A tryptophan on a β-strand, next to a glutamate and flanked by helices, marked the site on this target, a Fis family transcriptional regulator from Pseudoalteromonas.

Target sequence: MRKTDKKKDNTLRKALTRFCNEHCEPLSGFEWLTHVIDWQRADNIKVIVVFTTDEQLRSFLGSQMRPQLEAQLMAVLKAEDLAMHNPKKQIVYDTEQQCKVGHNGNWARRLSHL

Starting nanobody: EVQLLESGGGEVQPGGSLRLSCAASGFTLSRSRMSWYRQAPGKQREWVSTIRRSGRTEYAESVKGRFTISRDNAKNTLYLQMSSLRAEDTAVYYCAKYPLYDDADNLDPDSWGQGTLVTVKP

The predicted pose of the binder on its target:
Amino acid sequence: MRKTDKKKDNTLRKALTRFCNEHCEPLSGFEWLTHVIDWQRADNIKVIVVFTTDEQLRSFLGSQMRPQLEAQLMAVLKAEDLAMHNPKKQIVYDTEQQCKVGHNGNWARRLSHL
Amino acid sequence: EVQLLESGGGEVQPGGSLRLSCAASGFTLSRSRMSWYRQAPGKQREWVSTIRRSGRTEYAESVKGRFTISRDNAKNTLYLQMSSLRAEDTAVYYCAKYPLYDDADNLDPDSWGQGTLVTVKP
Repeated sequence: MRKTDKKKDNTLRKALTRFCNEHCEPLSGFEWLTHVIDWQRADNIKVIVVFTTDEQLRSFLGSQMRPQLEAQLMAVLKAEDLAMHNPKKQIVYDTEQQCKVGHNGNWARRLSHL
Repeated sequence: EVQLLESGGGEVQPGGSLRLSCAASGFTLSRSRMSWYRQAPGKQREWVSTIRRSGRTEYAESVKGRFTISRDNAKNTLYLQMSSLRAEDTAVYYCAKYPLYDDADNLDPDSWGQGTLVTVKP
């Protein structure tokens, strides 16, 4: 990881922290957010939005809150020079319930396939 | 600024009960994933119980059926009701807050209390 990539990563962490505190915190069922990025191919950034249960995620996905959240996320990333060109593939929704069933709650293992 | 202050520890006989409290300030406790951890002398800190933002609760196998995590949103306070205490429950108990974002492989707490000592007499 280059020194300039560390600086970009730190700026991205701050931006995503603010995004979560401002836009994800009010969402029923939201648990936490992470990202996966290859700094040599930063246009391939994936953002993983994790809810507690499948039912809570299904409710969010069918709501007006989904396009609002996605628009805010894309704006935040664009300001960081990480514009999403394919948000349908780059915004990944998941649940703690599915991670428990599929990977015994081990997010490192579950996220290694991205 | 985030602050977590544990209280309610003390000495108790085996089979006894204690309720631990964790007063939170600088954030809304009910909007964060919160946990209790404990650390016995000479051992690593271990997870005890979690309450999620949704209110869903989880427990380590060693404490299931004996401990209950809860929260009082009006008081911004987390609780751990401990019953049927055993000598192996002797530890410093810590309240922990999780962030909503991390780029780590697993989400780890970002804020900790100072701890409160629970001693179960042999």

All structures and outcomes here were computed, and none came from an assay. In the starting model, the binder's CDR3 ran along target Leu33 and Thr34, while arginines in CDR1 and CDR2 faced target Glu25, Glu31 and Glu96. Each step mutated the parent sequence, meaning the best binder so far.

The binder with serine 54 to glutamate and leucine 100 to tyrosine was predicted to grip the target far less tightly. Leu100 had rested against target Cys20, Glu25 and Phe30, while Ser54 grazed Thr52 and Gln56. The variant could not be placed reliably, so no new contacts explained the loss.

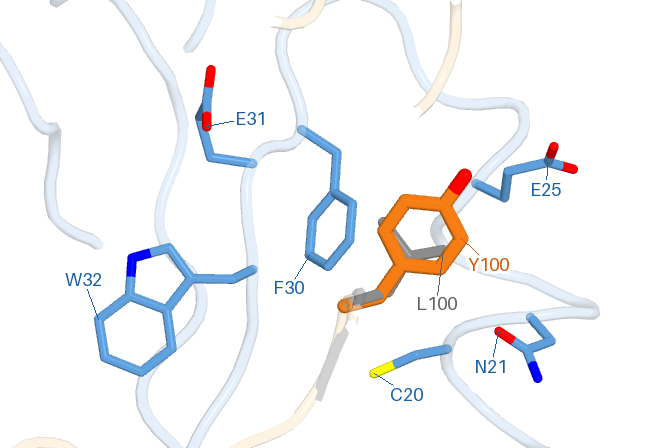
Leucine 100 to tyrosine near target Cys20, Glu25 and Phe30, with the old side chain gray, the new one orange and target residues blue. Throughout, dashed lines are the polar contacts of just the one model drawn; the text counts only contacts that most of the models share.

With serine 54 to asparagine and leucine 100 to valine, engagement was expected to be severely impaired. Again the model gave no trustworthy arrangement. Shorter, β-branched valine may have fitted leucine's place poorly, but this step could not separate the mutations.

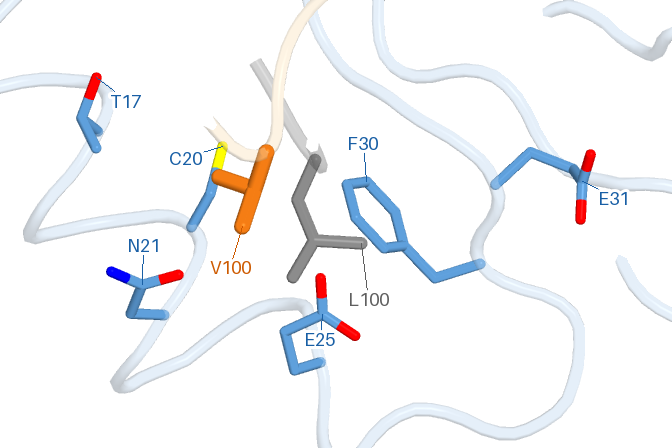
Leucine 100 to valine near target Cys20, Glu25 and Phe30.

Computation for tyrosine 101 to phenylalanine and aspartate 102 to proline gave tighter binding. Phe101 stayed against target Arg13, Leu16, Thr17 and Cys20, and touched His35 where tyrosine had hydrogen-bonded to it. Proline, lacking an amide hydrogen, lost the backbone bond to target Leu33 but kept that to Thr34 and met Trp32. Elsewhere, binder Leu107 reached target Trp107, and binder Asp105 lost its backbone bond to target Ala108. Added nonpolar contact may have outweighed the lost bonds, and both mutations were carried forward.

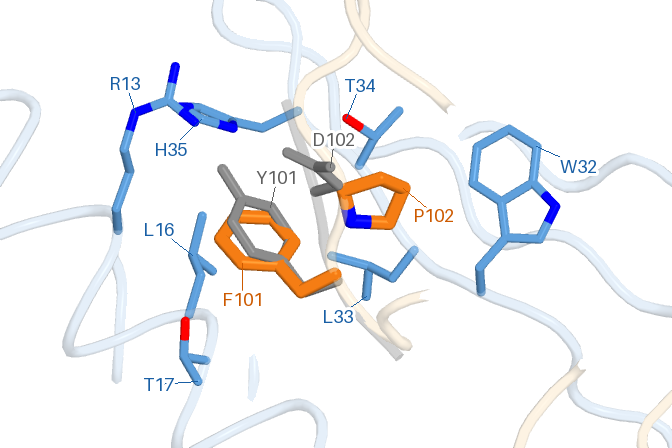
Tyrosine 101 to phenylalanine and aspartate 102 to proline near target Arg13, Trp32 and His35.

Compared with the parent sequence, the binder carrying serine 54 to asparagine showed essentially no change in predicted affinity. Asparagine kept the contact with target Thr52 and added a hydrogen bond to Gln56, perhaps merely replacing one to water. Serine stayed.

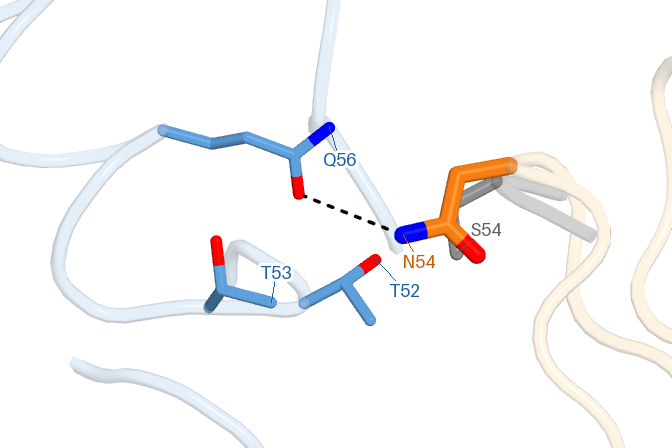
Serine 54 to asparagine near target Thr52 and Gln56.

For arginine 53 to lysine, the prediction was reduced binding. Arginine had hydrogen-bonded to the backbone of target Glu25 and Phe30 and lain against both and Glu31. Lysine bonded to the backbone of target Glu25 and Leu27 but lost that packing, suggesting that charge alone could not replace the flat guanidinium group.

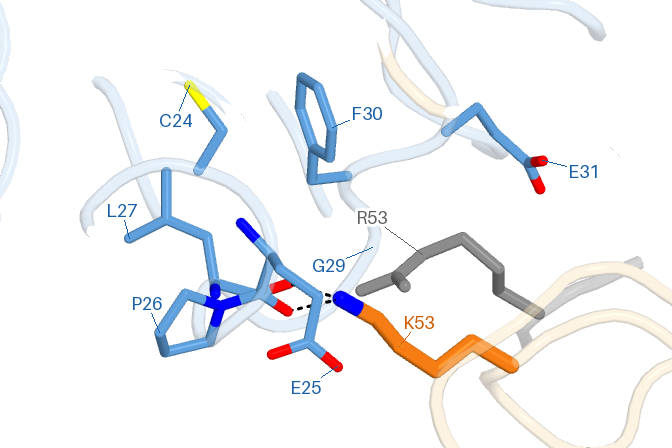
Arginine 53 to lysine near target Glu25, Leu27 and Phe30.

In silico, the variant with arginine 56 to isoleucine and phenylalanine 101 to tyrosine improved on the parent sequence in affinity. The restored hydroxyl bonded to target His35 again, while Ile56 only brushed Thr52 and Thr53, where arginine had made fuller contact. Either mutation could have supplied the gain, and both were kept.

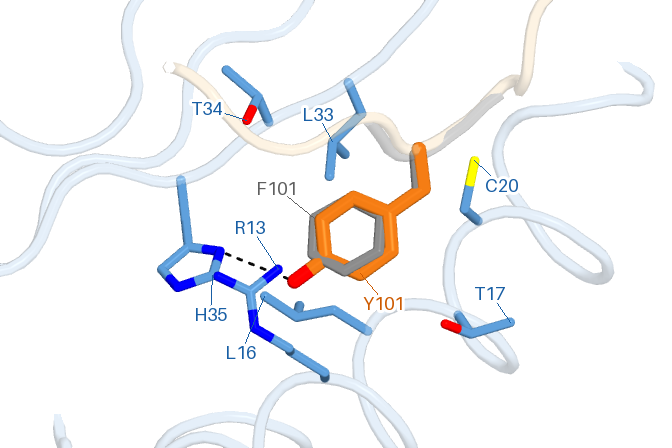
Phenylalanine 101 to tyrosine near target Leu16, Leu33 and His35.

The form with arginine 31 to serine and proline 102 to arginine was predicted to grip about as tightly. Ser31 hydrogen-bonded to target Glu25, and Arg102 regained the backbone bond to Leu33 while still touching Trp32. Binder Arg53 gained a salt bridge to target Glu25, but binder Arg52 lost its bridges to Glu31 and Glu96. These shifts may have cancelled, and neither mutation was kept.

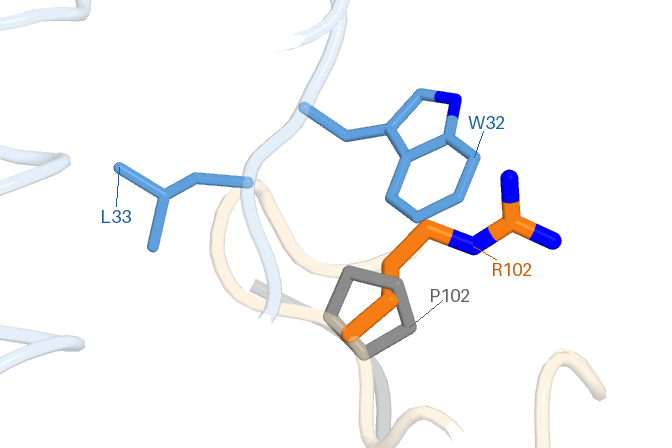
Proline 102 to arginine near target Trp32 and Leu33.

When the binder took on arginine 52 to tyrosine, its modelled engagement was enhanced. The ring gave up salt bridges to target Glu31 and Glu96, yet lay against both and reached Thr52. Neighboring binder Arg53 gained a salt bridge to target Glu25 and a backbone hydrogen bond to Glu31, although contacts with Phe30 were lost. Shape seemed to matter more than charge here, and Tyr52 joined the parent sequence.

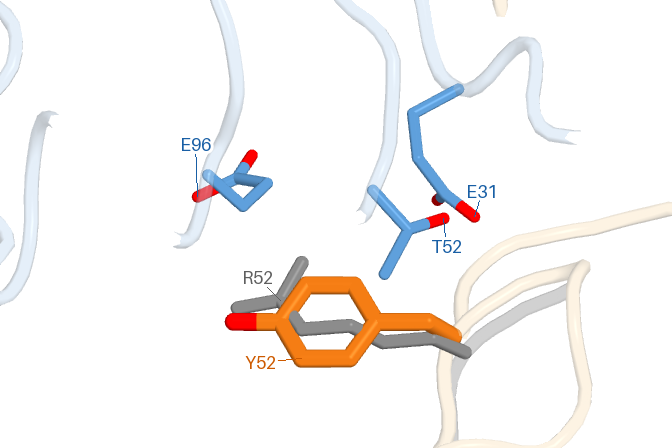
Arginine 52 to tyrosine near target Glu31, Thr52 and Glu96.

Weaker binding was computed for tyrosine 101 to valine with alanine 104 to phenylalanine. Valine still touched the target helix but lost tyrosine's contact with Thr34 and hydrogen bond to His35. Phe104 reached target Val36 and Leu111. Losing the ring at 101 was a plausible cost, though neither mutation was tried alone.

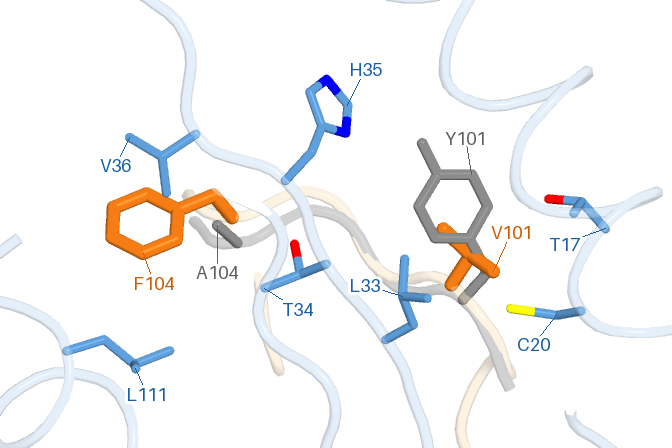
Tyrosine 101 to valine and alanine 104 to phenylalanine near target His35, Val36 and Leu111.

Against the parent sequence, the binder carrying arginine 33 to leucine showed a loss of predicted affinity. Leucine touched target Glu31 but could not replace the salt bridge to Glu96, and binder Arg31, Arg53 and Ser54 also lost polar contacts. Arg33 probably helped hold these loops against the acidic patch.

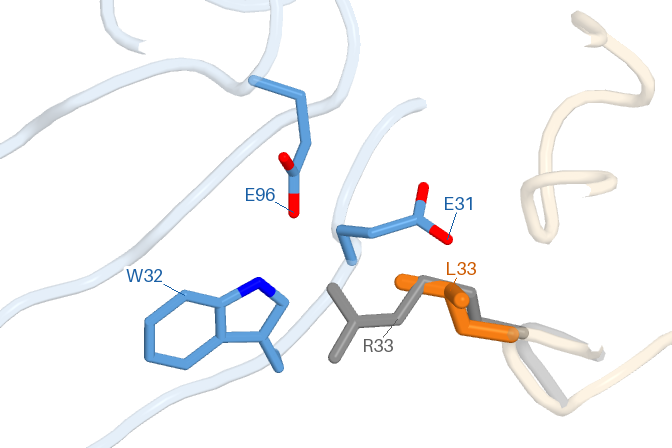
Arginine 33 to leucine near target Glu31, Trp32 and Glu96.

The call on aspartate 103 to leucine with leucine 107 to tyrosine was a predicted reduction in binding. Leu103 lay against target Arg13 without aspartate's salt bridge. Tyr107 kept target Trp32 and Trp107 and added Ala108 and Leu111. The wider contact may not have repaid the lost charge pair, or the ring may itself have fitted poorly.

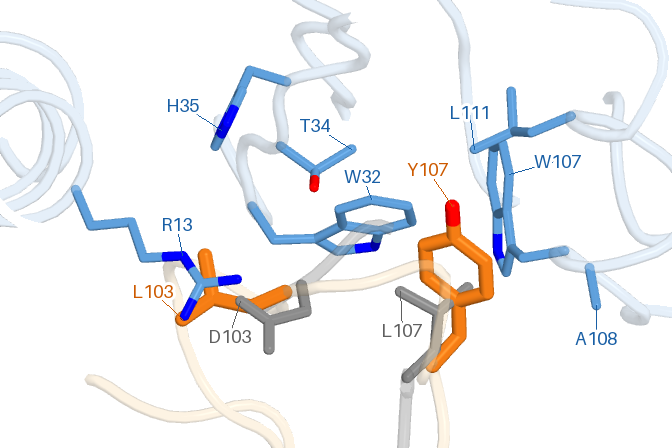
Aspartate 103 to leucine and leucine 107 to tyrosine near target Arg13, Trp32 and Trp107.

With arginine 33 to tyrosine and leucine 100 to tyrosine, affinity in silico declined sharply. Tyr33 traded the salt bridge to target Glu96 for a hydrogen bond and touched Trp32. Tyr100 added contacts with target Cys20, Asn21 and Trp32. The lost charge and a bulky ring at 100 were both possible causes, despite the extra contacts.

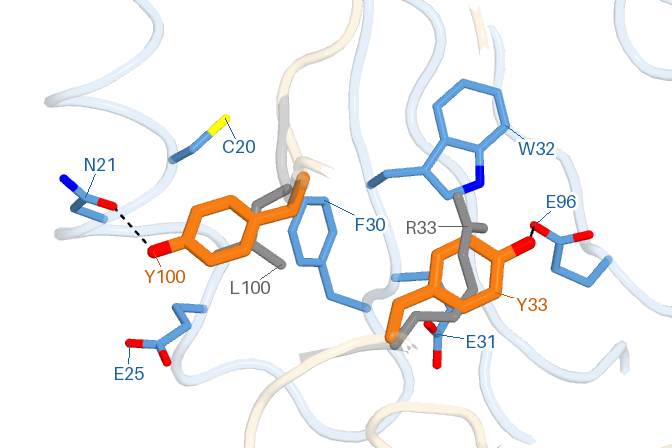
Arginine 33 to tyrosine and leucine 100 to tyrosine near target Asn21, Trp32 and Glu96.

The binder with tyrosine 52 to arginine and serine 54 to leucine was predicted to hold the target less tightly. Arg52 recovered its salt bridges to target Glu31 and Glu96. Leu54 touched target Gly29, Thr52 and Gln56, but serine's hydrogen bonds to Glu31 and Thr52 disappeared. This agreed with the earlier preference for Tyr52, although leucine may have contributed.

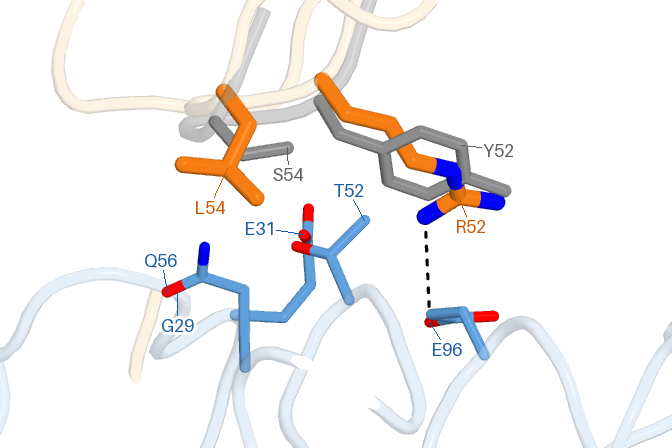
Tyrosine 52 to arginine and serine 54 to leucine near target Glu31, Thr52 and Glu96.

With tyrosine 52 to phenylalanine, engagement was expected to be preserved. Phenylalanine covered the same target residues, Glu31, Thr52 and Glu96, implying that the ring mattered more than the hydroxyl. The parent sequence kept tyrosine.

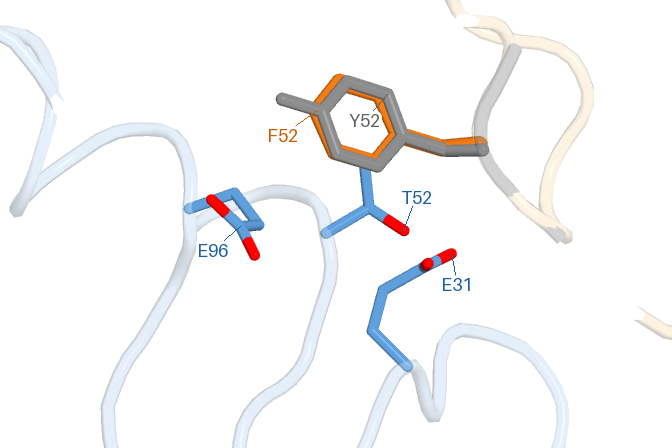
Tyrosine 52 to phenylalanine near target Glu31, Thr52 and Glu96.

Computation for arginine 53 to tyrosine and leucine 100 to isoleucine gave much weaker binding. Tyr53 lay against target Phe30 but lost the hydrogen bond to its backbone and the salt bridge to Glu25. Ile100 reproduced leucine's contacts with target Glu25 and Leu33. The contacts thus pointed toward position 53, without excluding a cost from β-branching at 100.

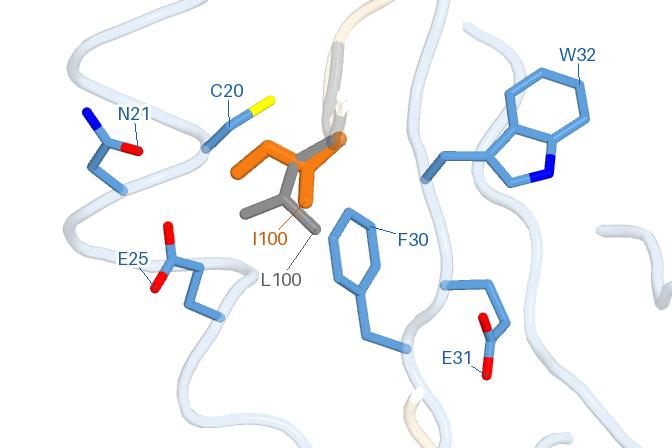
Leucine 100 to isoleucine near target Cys20, Glu25 and Phe30.

For isoleucine 56 to valine with glutamate 58 to serine, modelled affinity was on par with the parent sequence. Valine still touched target Thr52, and serine replaced the salt bridge to target Lys100 with a hydrogen bond, suggesting a tolerant edge of the interface. Neither mutation was adopted.

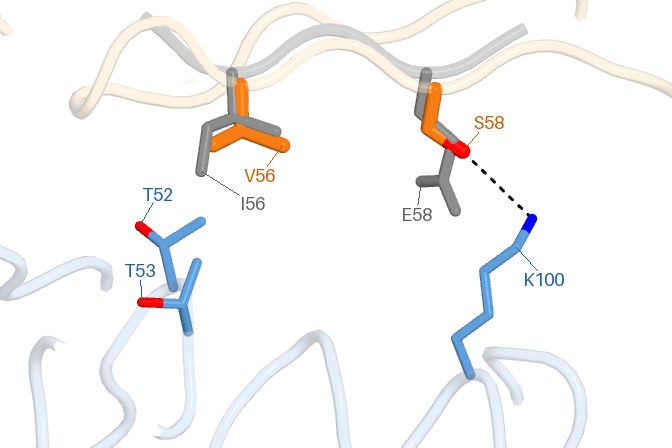
Isoleucine 56 to valine and glutamate 58 to serine near target Thr52, Thr53 and Lys100.

The best design combined arginine 52 to tyrosine, arginine 56 to isoleucine and aspartate 102 to proline. It was predicted to bind far better than the start, with a confidently modelled interface.

Final sequence: EVQLLESGGGEVQPGGSLRLSCAASGFTLSRSRMSWYRQAPGKQREWVSTIYRSGITEYAESVKGRFTISRDNAKNTLYLQMSSLRAEDTAVYYCAKYPLYPDADNLDPDSWGQGTLVTVKP

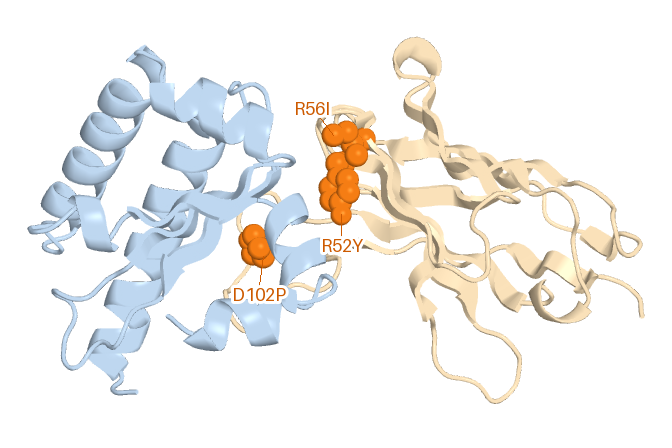
The final complex, with the target pale blue, the binder pale orange and side chains that differ from the start as orange spheres.

The predictions favored a CDR3 laid along the target strand, with binder Tyr101 between the helix and target His35, Asp103 paired with target Arg13, and Pro102 and Leu107 against target Trp32. Proline did not appear essential. Leucine was the safest choice at binder position 100: every variant replacing it fared far worse, though each carried another mutation.

At the acidic patch, the predictions favored binder Arg33 for target Glu96, binder Arg53 for target Glu25 and the nearby backbone, and tyrosine or phenylalanine at binder position 52. Serine or asparagine suited position 54, while 56 and 58 tolerated smaller side chains. The modelling argued against replacing either arginine, and more tentatively against shrinking Tyr101 or giving up the polar contacts of Ser54 and Asp103 for hydrophobic bulk.